Nanobody mutants against the tail assembly chaperone

Target, the tail assembly chaperone: MEDREFFDLLYQQWSKTTGAQDTYWMPEEDESFPGLFSIIAVGKDDSRKPVASFLKEEDADFITAMHGCLADLTRKLNEALDEADRADYDRDSRECRLAELELENAELRRQLNPEGTK

Starting nanobody (each chain is numbered sequentially): QVQLVESGGGLVQPGGSLRLSCAASGFTIGFFPMTWVRQAPGKGPEWIAVIGGSRTFDRTDSTKGRFTISRDNAKNTLYLQMTSLKPEDTALYYCAKLSGVRPGEYFKYRGPGTQVTVSS

Predicted complex (target, then binder):
Amino acid sequence: MEDREFFDLLYQQWSKTTGAQDTYWMPEEDESFPGLFSIIAVGKDDSRKPVASFLKEEDADFITAMHGCLADLTRKLNEALDEADRADYDRDSRECRLAELELENAELRRQLNPEGTK
Amino acid sequence: QVQLVESGGGLVQPGGSLRLSCAASGFTIGFFPMTWVRQAPGKGPEWIAVIGGSRTFDRTDSTKGRFTISRDNAKNTLYLQMTSLKPEDTALYYCAKLSGVRPGEYFKYRGPGTQVTVSS
Repeated sequence: MEDREFFDLLYQQWSKTTGAQDTYWMPEEDESFPGLFSIIAVGKDDSRKPVASFLKEEDADFITAMHGCLADLTRKLNEALDEADRADYDRDSRECRLAELELENAELRRQLNPEGTK
Repeated sequence: QVQLVESGGGLVQPGGSLRLSCAASGFTIGFFPMTWVRQAPGKGPEWIAVIGGSRTFDRTDSTKGRFTISRDNAKNTLYLQMTSLKPEDTALYYCAKLSGVRPGEYFKYRGPGTQVTVSS
């Protein structure tokens, strides 16, 4: 599986999560179980959708952080791949031009010395 | 320990612009939902905007389109860019971390605030 395809599949999995397009996930301490945390997807209309319950604080924090960053992370990874492709193209273009100039040089040398010029 | 310190407030004329900063220490600002809140004298706290992950959410209609929340993870700093300021924007502005709090305690982890006064 190519890296670009893997990042796209990761984004697709993210896009299926609760409120991926229109909420943020927020950790909240549970009212009934102090010390345990829930994750709530909060929309701009103050809608609240449950995602998870009974997490320790650090797990709730990690999950919400990773979820909130995933779309930007996959976009930045694809941008880095695009930049690498451009760098490869630029290198190949310079190599092609170098080859053309070497052929021109060899032809000009042959014209100046028809007996075996390189 | 969570520490948040706001700066950049002051006196500004109507129609002016101002950028507030919130320097965070004791946690990584990019890992948590963050918010700006304002409180005018005699009024309750008002959520302005939330940044969660890479996306932002306006919470107050009167500031929508005029105020922009952002953050710089390298500097561990939250920002509020304010434009087209009006006298009704006069308030104490503070930033808050939206994690580790009970429902109803959304502003428990906040800074002392920075005063913005918009006066002709």

All structures and binding effects here are computed, not measured.

1. The starting nanobody is the first template. Its Arg102, in CDR3, lies against the target's Glu29 and forms a salt bridge with it. What happens with glutamate in place of Arg102? Result: The swap is predicted to impair binding. The mutant has no reliable modelled pose, so its contacts are unknown, but trading an attractive charge pair for two acids is a plausible cause.

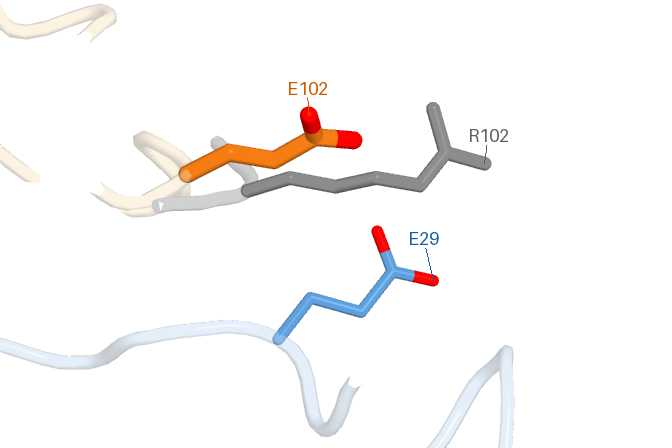
Glutamate (orange) in place of the binder's Arg102 (gray), with the target's Glu29 in blue. Dashes in these pictures mark polar contacts in a single prediction; some don't hold up in repeat predictions, and the text doesn't count them.

2. Gly100 in CDR3 only grazes the target's Pro27, Phe37 and Glu57. What does histidine in place of Gly100 do? Result: Predicted binding is about the same, and the template stays. His100 rests on the target's Glu28, and the binder's Leu98 reaches the target's Tyr24. There seems to be room for a ring here, but little reward.

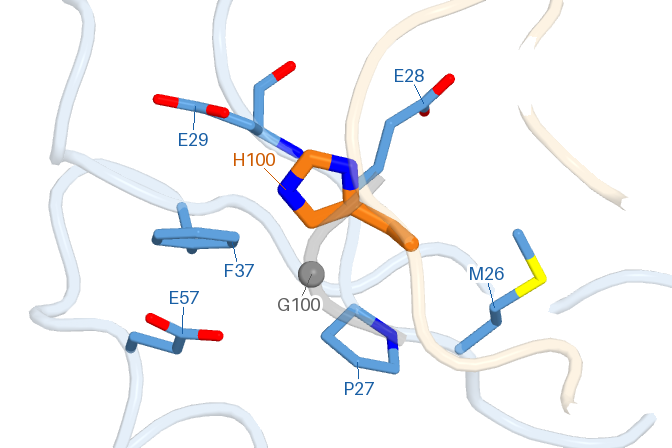
Histidine in place of the binder's Gly100, with target residues including Pro27, Glu28, Phe37 and Glu57.

3. Leu98 in CDR3 makes marginal contact with the target's Met26 and Pro27. How does threonine in place of Leu98 fare? Result: By the model, this mutant is less likely to bind, so leucine stays. The complex cannot be placed with confidence, leaving no contacts to explain the loss.

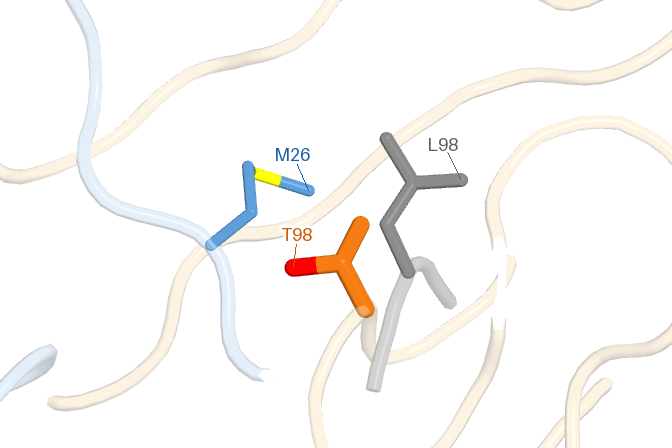
Threonine in place of the binder's Leu98, with the target's Met26.

4. What about serine in place of Leu98, at that same light contact with the target's Met26 and Pro27? Result: Predicted binding hardly changes, and the template stays. The pose shifts, bringing Ser98 and framework Trp47 against the target's Met26, while CDR2 gains a hydrogen bond to the target's Asp72 and loses those to Gly68 and Thr23. These changes may cancel out. Since serine is tolerated, polarity alone is unlikely to explain the threonine result.

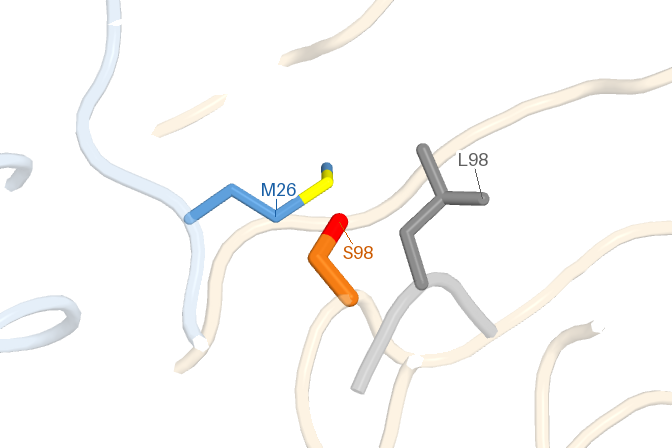
Serine in place of the binder's Leu98, with the target's Met26.

5. Gly52 in CDR2 scarcely reaches the target's Tyr24 and Gly68. What follows from alanine in place of Gly52? Result: The swap is predicted to improve binding greatly, and this mutant becomes the template. Ala52 packs against the target's Tyr24. The binder's Phe31 also gains contact with the target's Asp61 and Phe62, and the binder's Arg55 with the target's Trp14. The added methyl group may fill a small gap and steady the loop.

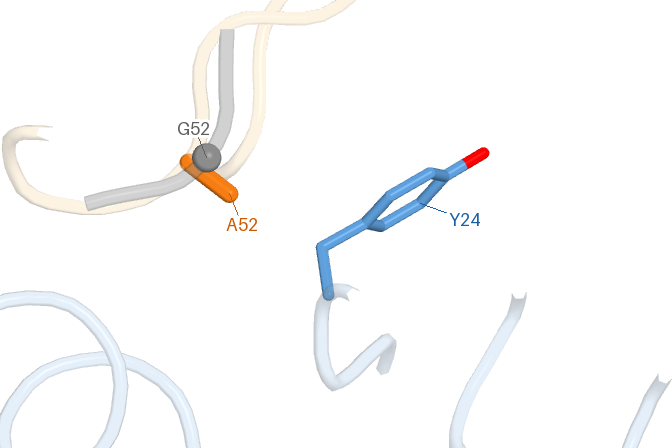
Alanine in place of the binder's Gly52, with the target's Tyr24.

6. Val50 in CDR2 sits against the target's Tyr24. What is the effect of tryptophan in place of Val50? Result: The model makes this mutant far less likely to bind. Trp50 touches the target's Tyr24, Met26 and Val42, but the binder's Phe31 leaves the target's Asp61 and Phe62, and the binder's Ser54 loses its backbone hydrogen bond to the target's Gly68. The bulky ring probably wedges the surfaces apart.

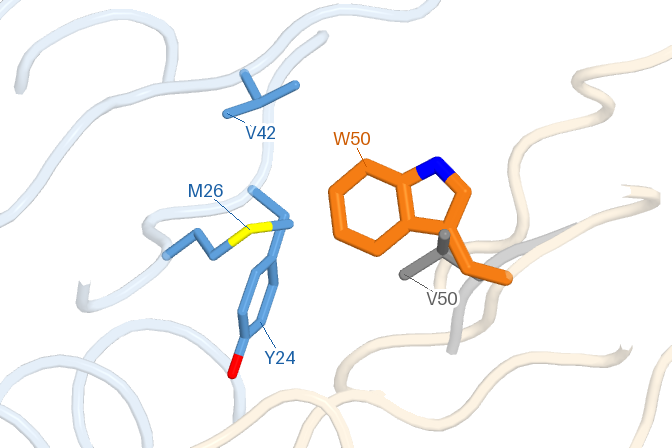
Tryptophan in place of the binder's Val50, with the target's Tyr24, Met26 and Val42.

7. Gly53 in CDR2 brushes the target's Gly68 and Cys69, while Arg102 in CDR3 pairs with the target's Glu29. What happens with lysine in place of Gly53 and histidine in place of Arg102? Result: Together they are predicted to impair binding severely, and no dependable pose emerges. Lysine may crowd the target's helix, and mostly neutral histidine may forfeit the salt bridge, but their effects cannot be separated.

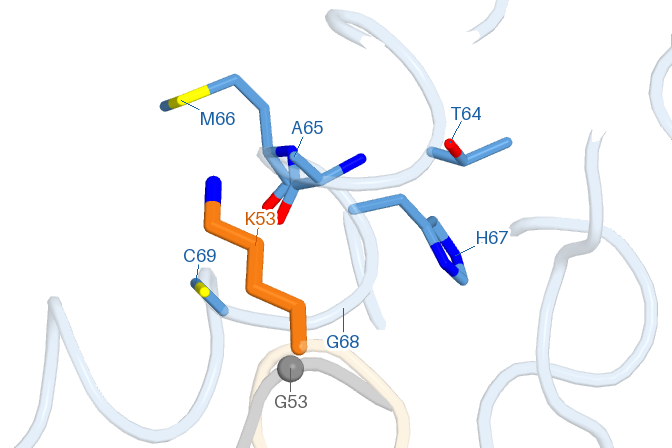
Lysine in place of the binder's Gly53, laid onto the template's pose, with target residues Thr64 through Cys69.

8. How does methionine in place of Val50, the CDR2 residue resting on the target's Tyr24, compare with the template? Result: Binding is far less likely, by the model. Met50 still meets Tyr24, but the binder's Phe31 again parts from the target's Asp61 and Phe62. Even a flexible side chain appears too long for this space.

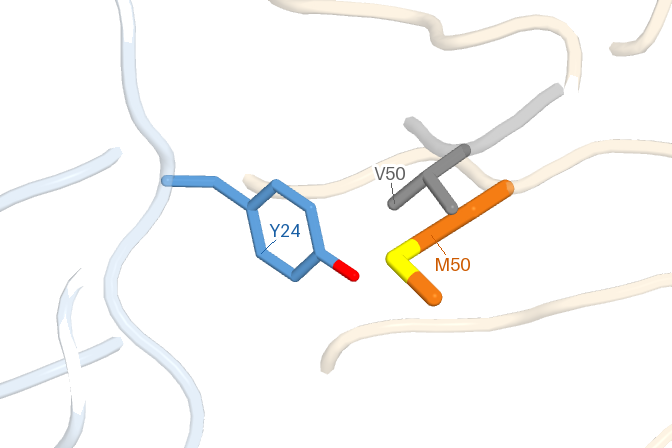
Methionine in place of the binder's Val50, with the target's Tyr24.

9. And phenylalanine in place of Val50, at the same contact with the target's Tyr24? Result: This swap is predicted to impair binding sharply, so valine remains. The mutant's pose is too uncertain to read, though crowding by the rigid ring would fit the other swaps here.

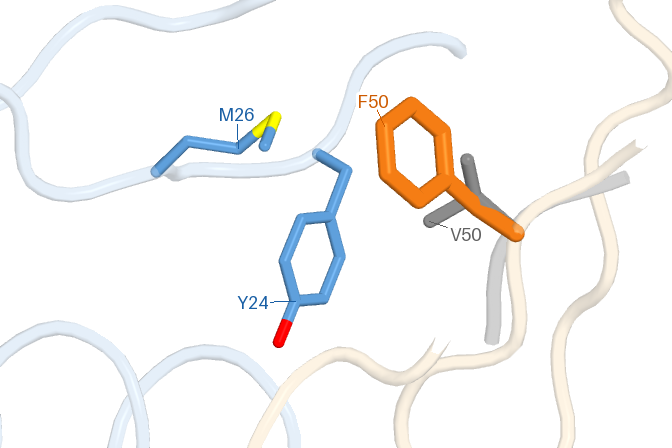
Phenylalanine in place of the binder's Val50, with the target's Tyr24 and Met26.

10. Ile29 in CDR1 has no lasting contact with the target. What does leucine in place of Ile29 do? Result: The mutant is more likely to bind, by the model, and becomes the template. Leu29 makes no steady contact either, and the binder's Phe31 loses touch with the target's Asp61, so the contacts do not explain the gain. An effect on the loop's own packing is possible.

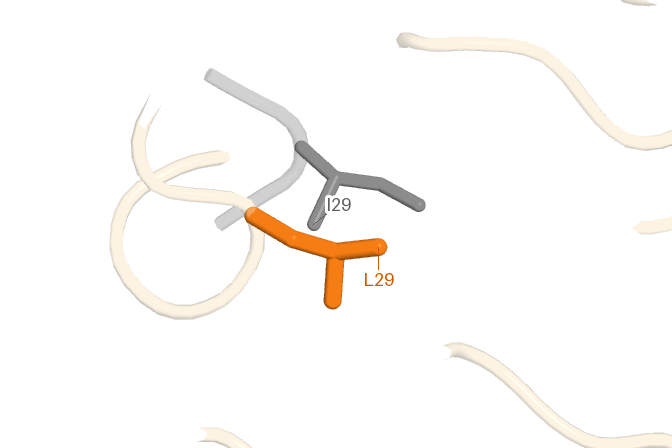
Leucine in place of the binder's Ile29, with no target residue near enough to draw.

11. Arg55 in CDR2 lies on the target's Trp14 and hydrogen-bonds to the target's backbone at Ala20. How does isoleucine in place of Arg55 fare? Result: It is predicted to impair binding greatly. Ile55 merely skims the target's Gln21, and new packing by the binder's Phe31 and Phe57 does not compensate. The likely reason is that isoleucine lacks arginine's reach and side-chain hydrogen-bond donors.

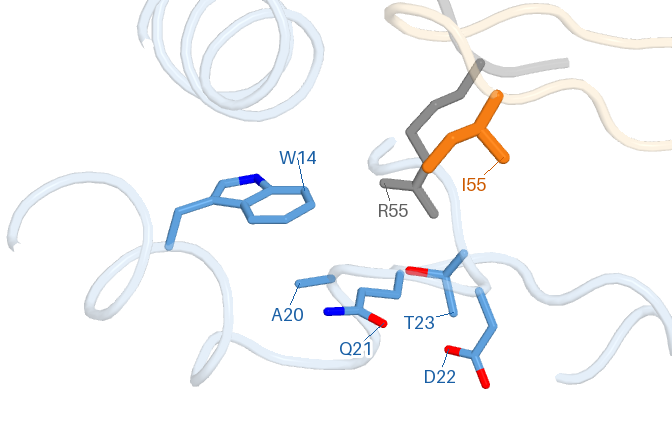
Isoleucine in place of the binder's Arg55, with the target's Trp14 and Ala20 through Thr23.

12. Neither Thr56 in CDR2 nor Glu105 in CDR3 touches the target consistently. What comes of isoleucine in place of Thr56 together with glycine in place of Glu105? Result: The pair is predicted to improve binding, and both swaps enter the template. Neither new residue holds a contact, so the interface offers no explanation, and neither swap can be credited alone.

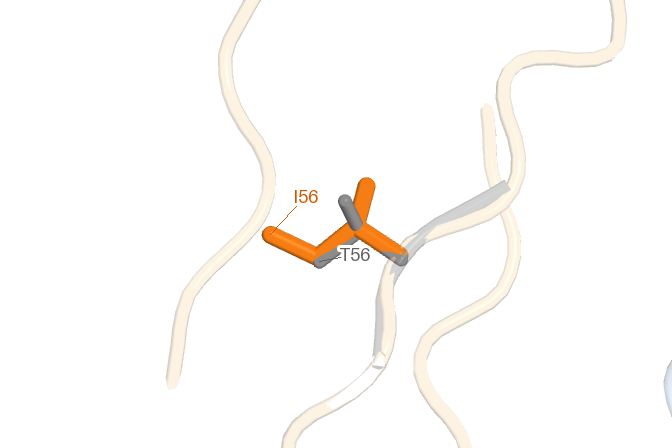
Isoleucine in place of the binder's Thr56, with no target residue close enough to show.

13. In this template, Leu98 in CDR3 nestles against the target's Tyr24 and Met26. What happens with aspartate in place of Leu98? Result: By the model, the mutant is far less likely to bind. Asp98 only brushes the target's Met26 and Pro27, and the pose shifts. The binder's Trp47, Arg55 and Arg59 lose their packing against the target's Met26, Trp14 and Tyr24, respectively. A charge is probably harder to bury in this hydrophobic patch than serine's neutral hydroxyl.

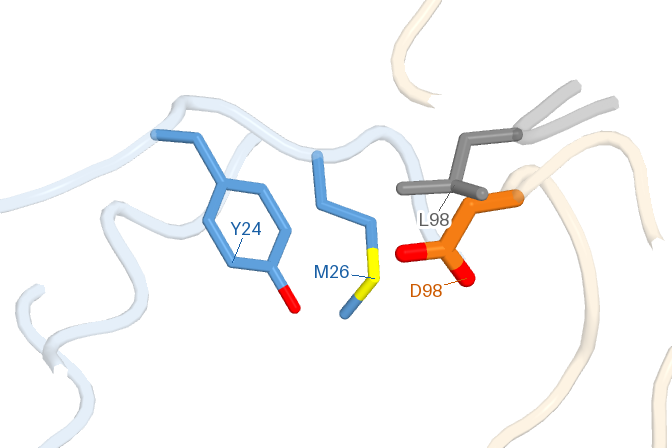
Aspartate in place of the binder's Leu98, with the target's Tyr24 and Met26.

14. Ala52 in CDR2 now makes only faint contact with the target's Tyr24 and Gly68. What does threonine in place of Ala52 change? Result: Predicted binding stays roughly level, and alanine is kept. Thr52 settles against the target's Gly68, while the binder's Leu98 loses contact with the target's Met26. The site seems to accept a slightly larger side chain without net benefit.

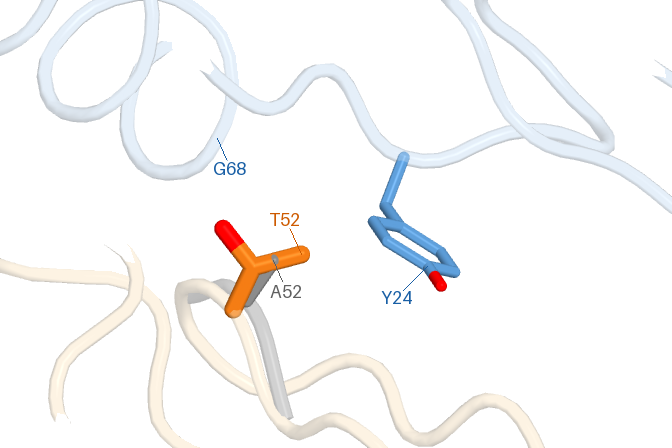
Threonine in place of the binder's Ala52, with the target's Tyr24 and Gly68.

15. Arg55 in CDR2 rests on the target's Trp14 and hydrogen-bonds to the target's backbone at Ala20 and Thr23. Pro103 in CDR3 leans on the target's Glu28 and Glu31. What follows from lysine in place of Arg55 and glycine in place of Pro103? Result: The pair is predicted to impair binding heavily. Lys55 keeps the hydrogen bonds but leaves Trp14, Gly103 holds no contact, and the binder's Val101 loses its backbone bond to the target's Glu29. Lost packing and a looser CDR3 may both matter, though either swap could dominate.

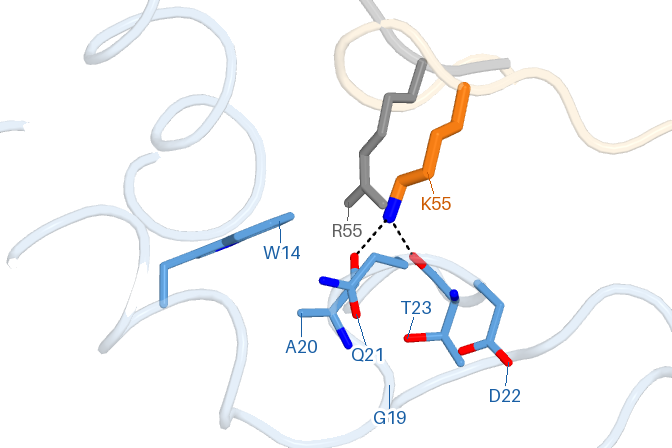
Lysine in place of the binder's Arg55, with the target's Trp14 and Gly19 through Thr23.

16. Val50 in CDR2 still sits against the target's Tyr24. How does tyrosine in place of Val50 fare? Result: The model finds binding far less likely. Tyr50 keeps that contact, and the binder's Ala52 gains one with the target's Gly68. The contacts do not account for the drop, but excess bulk would fit every swap tried here.

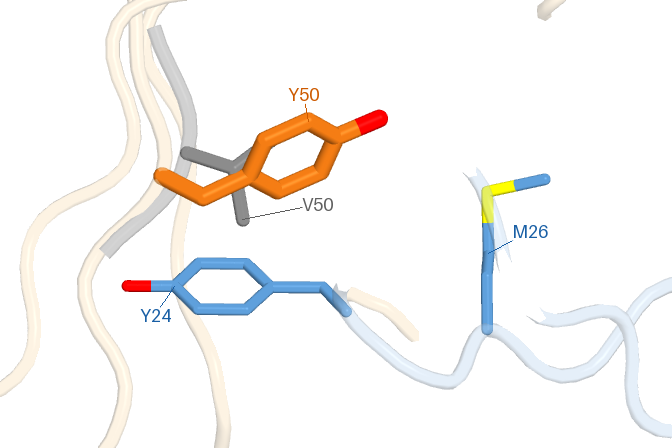
Tyrosine in place of the binder's Val50, with the target's Tyr24 and Met26.

17. Gly53 in CDR2 lightly touches the target's helix at Gly68, Cys69 and Asp72. What is the effect of valine in place of Gly53? Result: The swap is predicted to impair binding greatly, and glycine stays. Val53 presses against the target's Cys69 and Asp72, so lost contact is not the explanation. The loop may need glycine's small size or backbone freedom beside the helix.

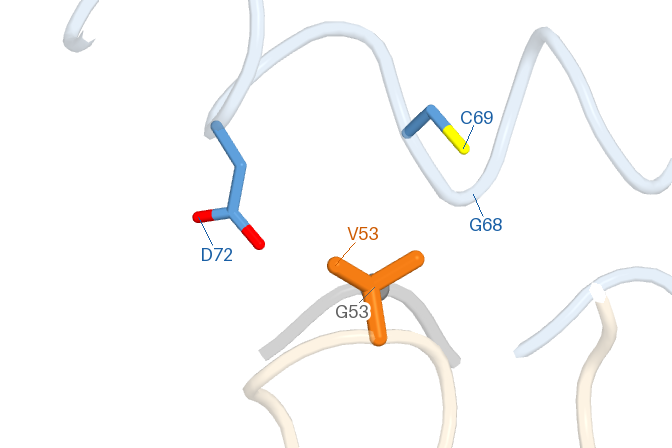
Valine in place of the binder's Gly53, with the target's Gly68, Cys69 and Asp72.

The best design is the mutant from question 12, carrying Leu29, Ala52, Ile56 and Gly105. By the model, it is far more likely to bind than the starting nanobody, and its interface is predicted with confidence.

Its sequence: QVQLVESGGGLVQPGGSLRLSCAASGFTLGFFPMTWVRQAPGKGPEWIAVIAGSRIFDRTDSTKGRFTISRDNAKNTLYLQMTSLKPEDTALYYCAKLSGVRPGGYFKYRGPGTQVTVSS

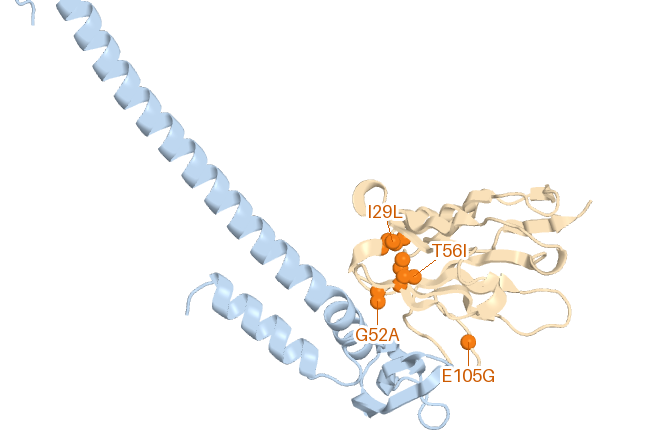
The whole final complex, with the target pale blue, the binder pale orange and the side chains that differ from the start as orange spheres.

The predictions favor a binder that fits closely around the target's Tyr24 and Met26, using Trp47, Val50, Phe57 and Leu98. Binder position 50 does best with compact valine, position 52 with a small side chain such as alanine, and position 53 with glycine. Arginine suits position 55, where it reaches both the target's Trp14 and the backbone of the nearby target loop. The binder's Phe31, Phe32 and Pro33 cover the target's helix around Ala65.

Polar contacts join the binder's Ser54, Arg59, Ser99 and Lys108 to the target's Asp72, Asp46, Asp61 and Glu57, respectively, while the binder's Val101 and Pro103 hold the target's stretch from Glu28 to Glu31. Arginine is favored over glutamate at binder position 102, although its salt bridge is not among the best design's contacts. Leu29 and the pairing of Ile56 with Gly105 are also favored in the binder, without steady target contact. The predictions argue against bulk at binder positions 50 and 53, acids at 98 and 102, threonine at 98 and a short hydrophobic side chain at 55.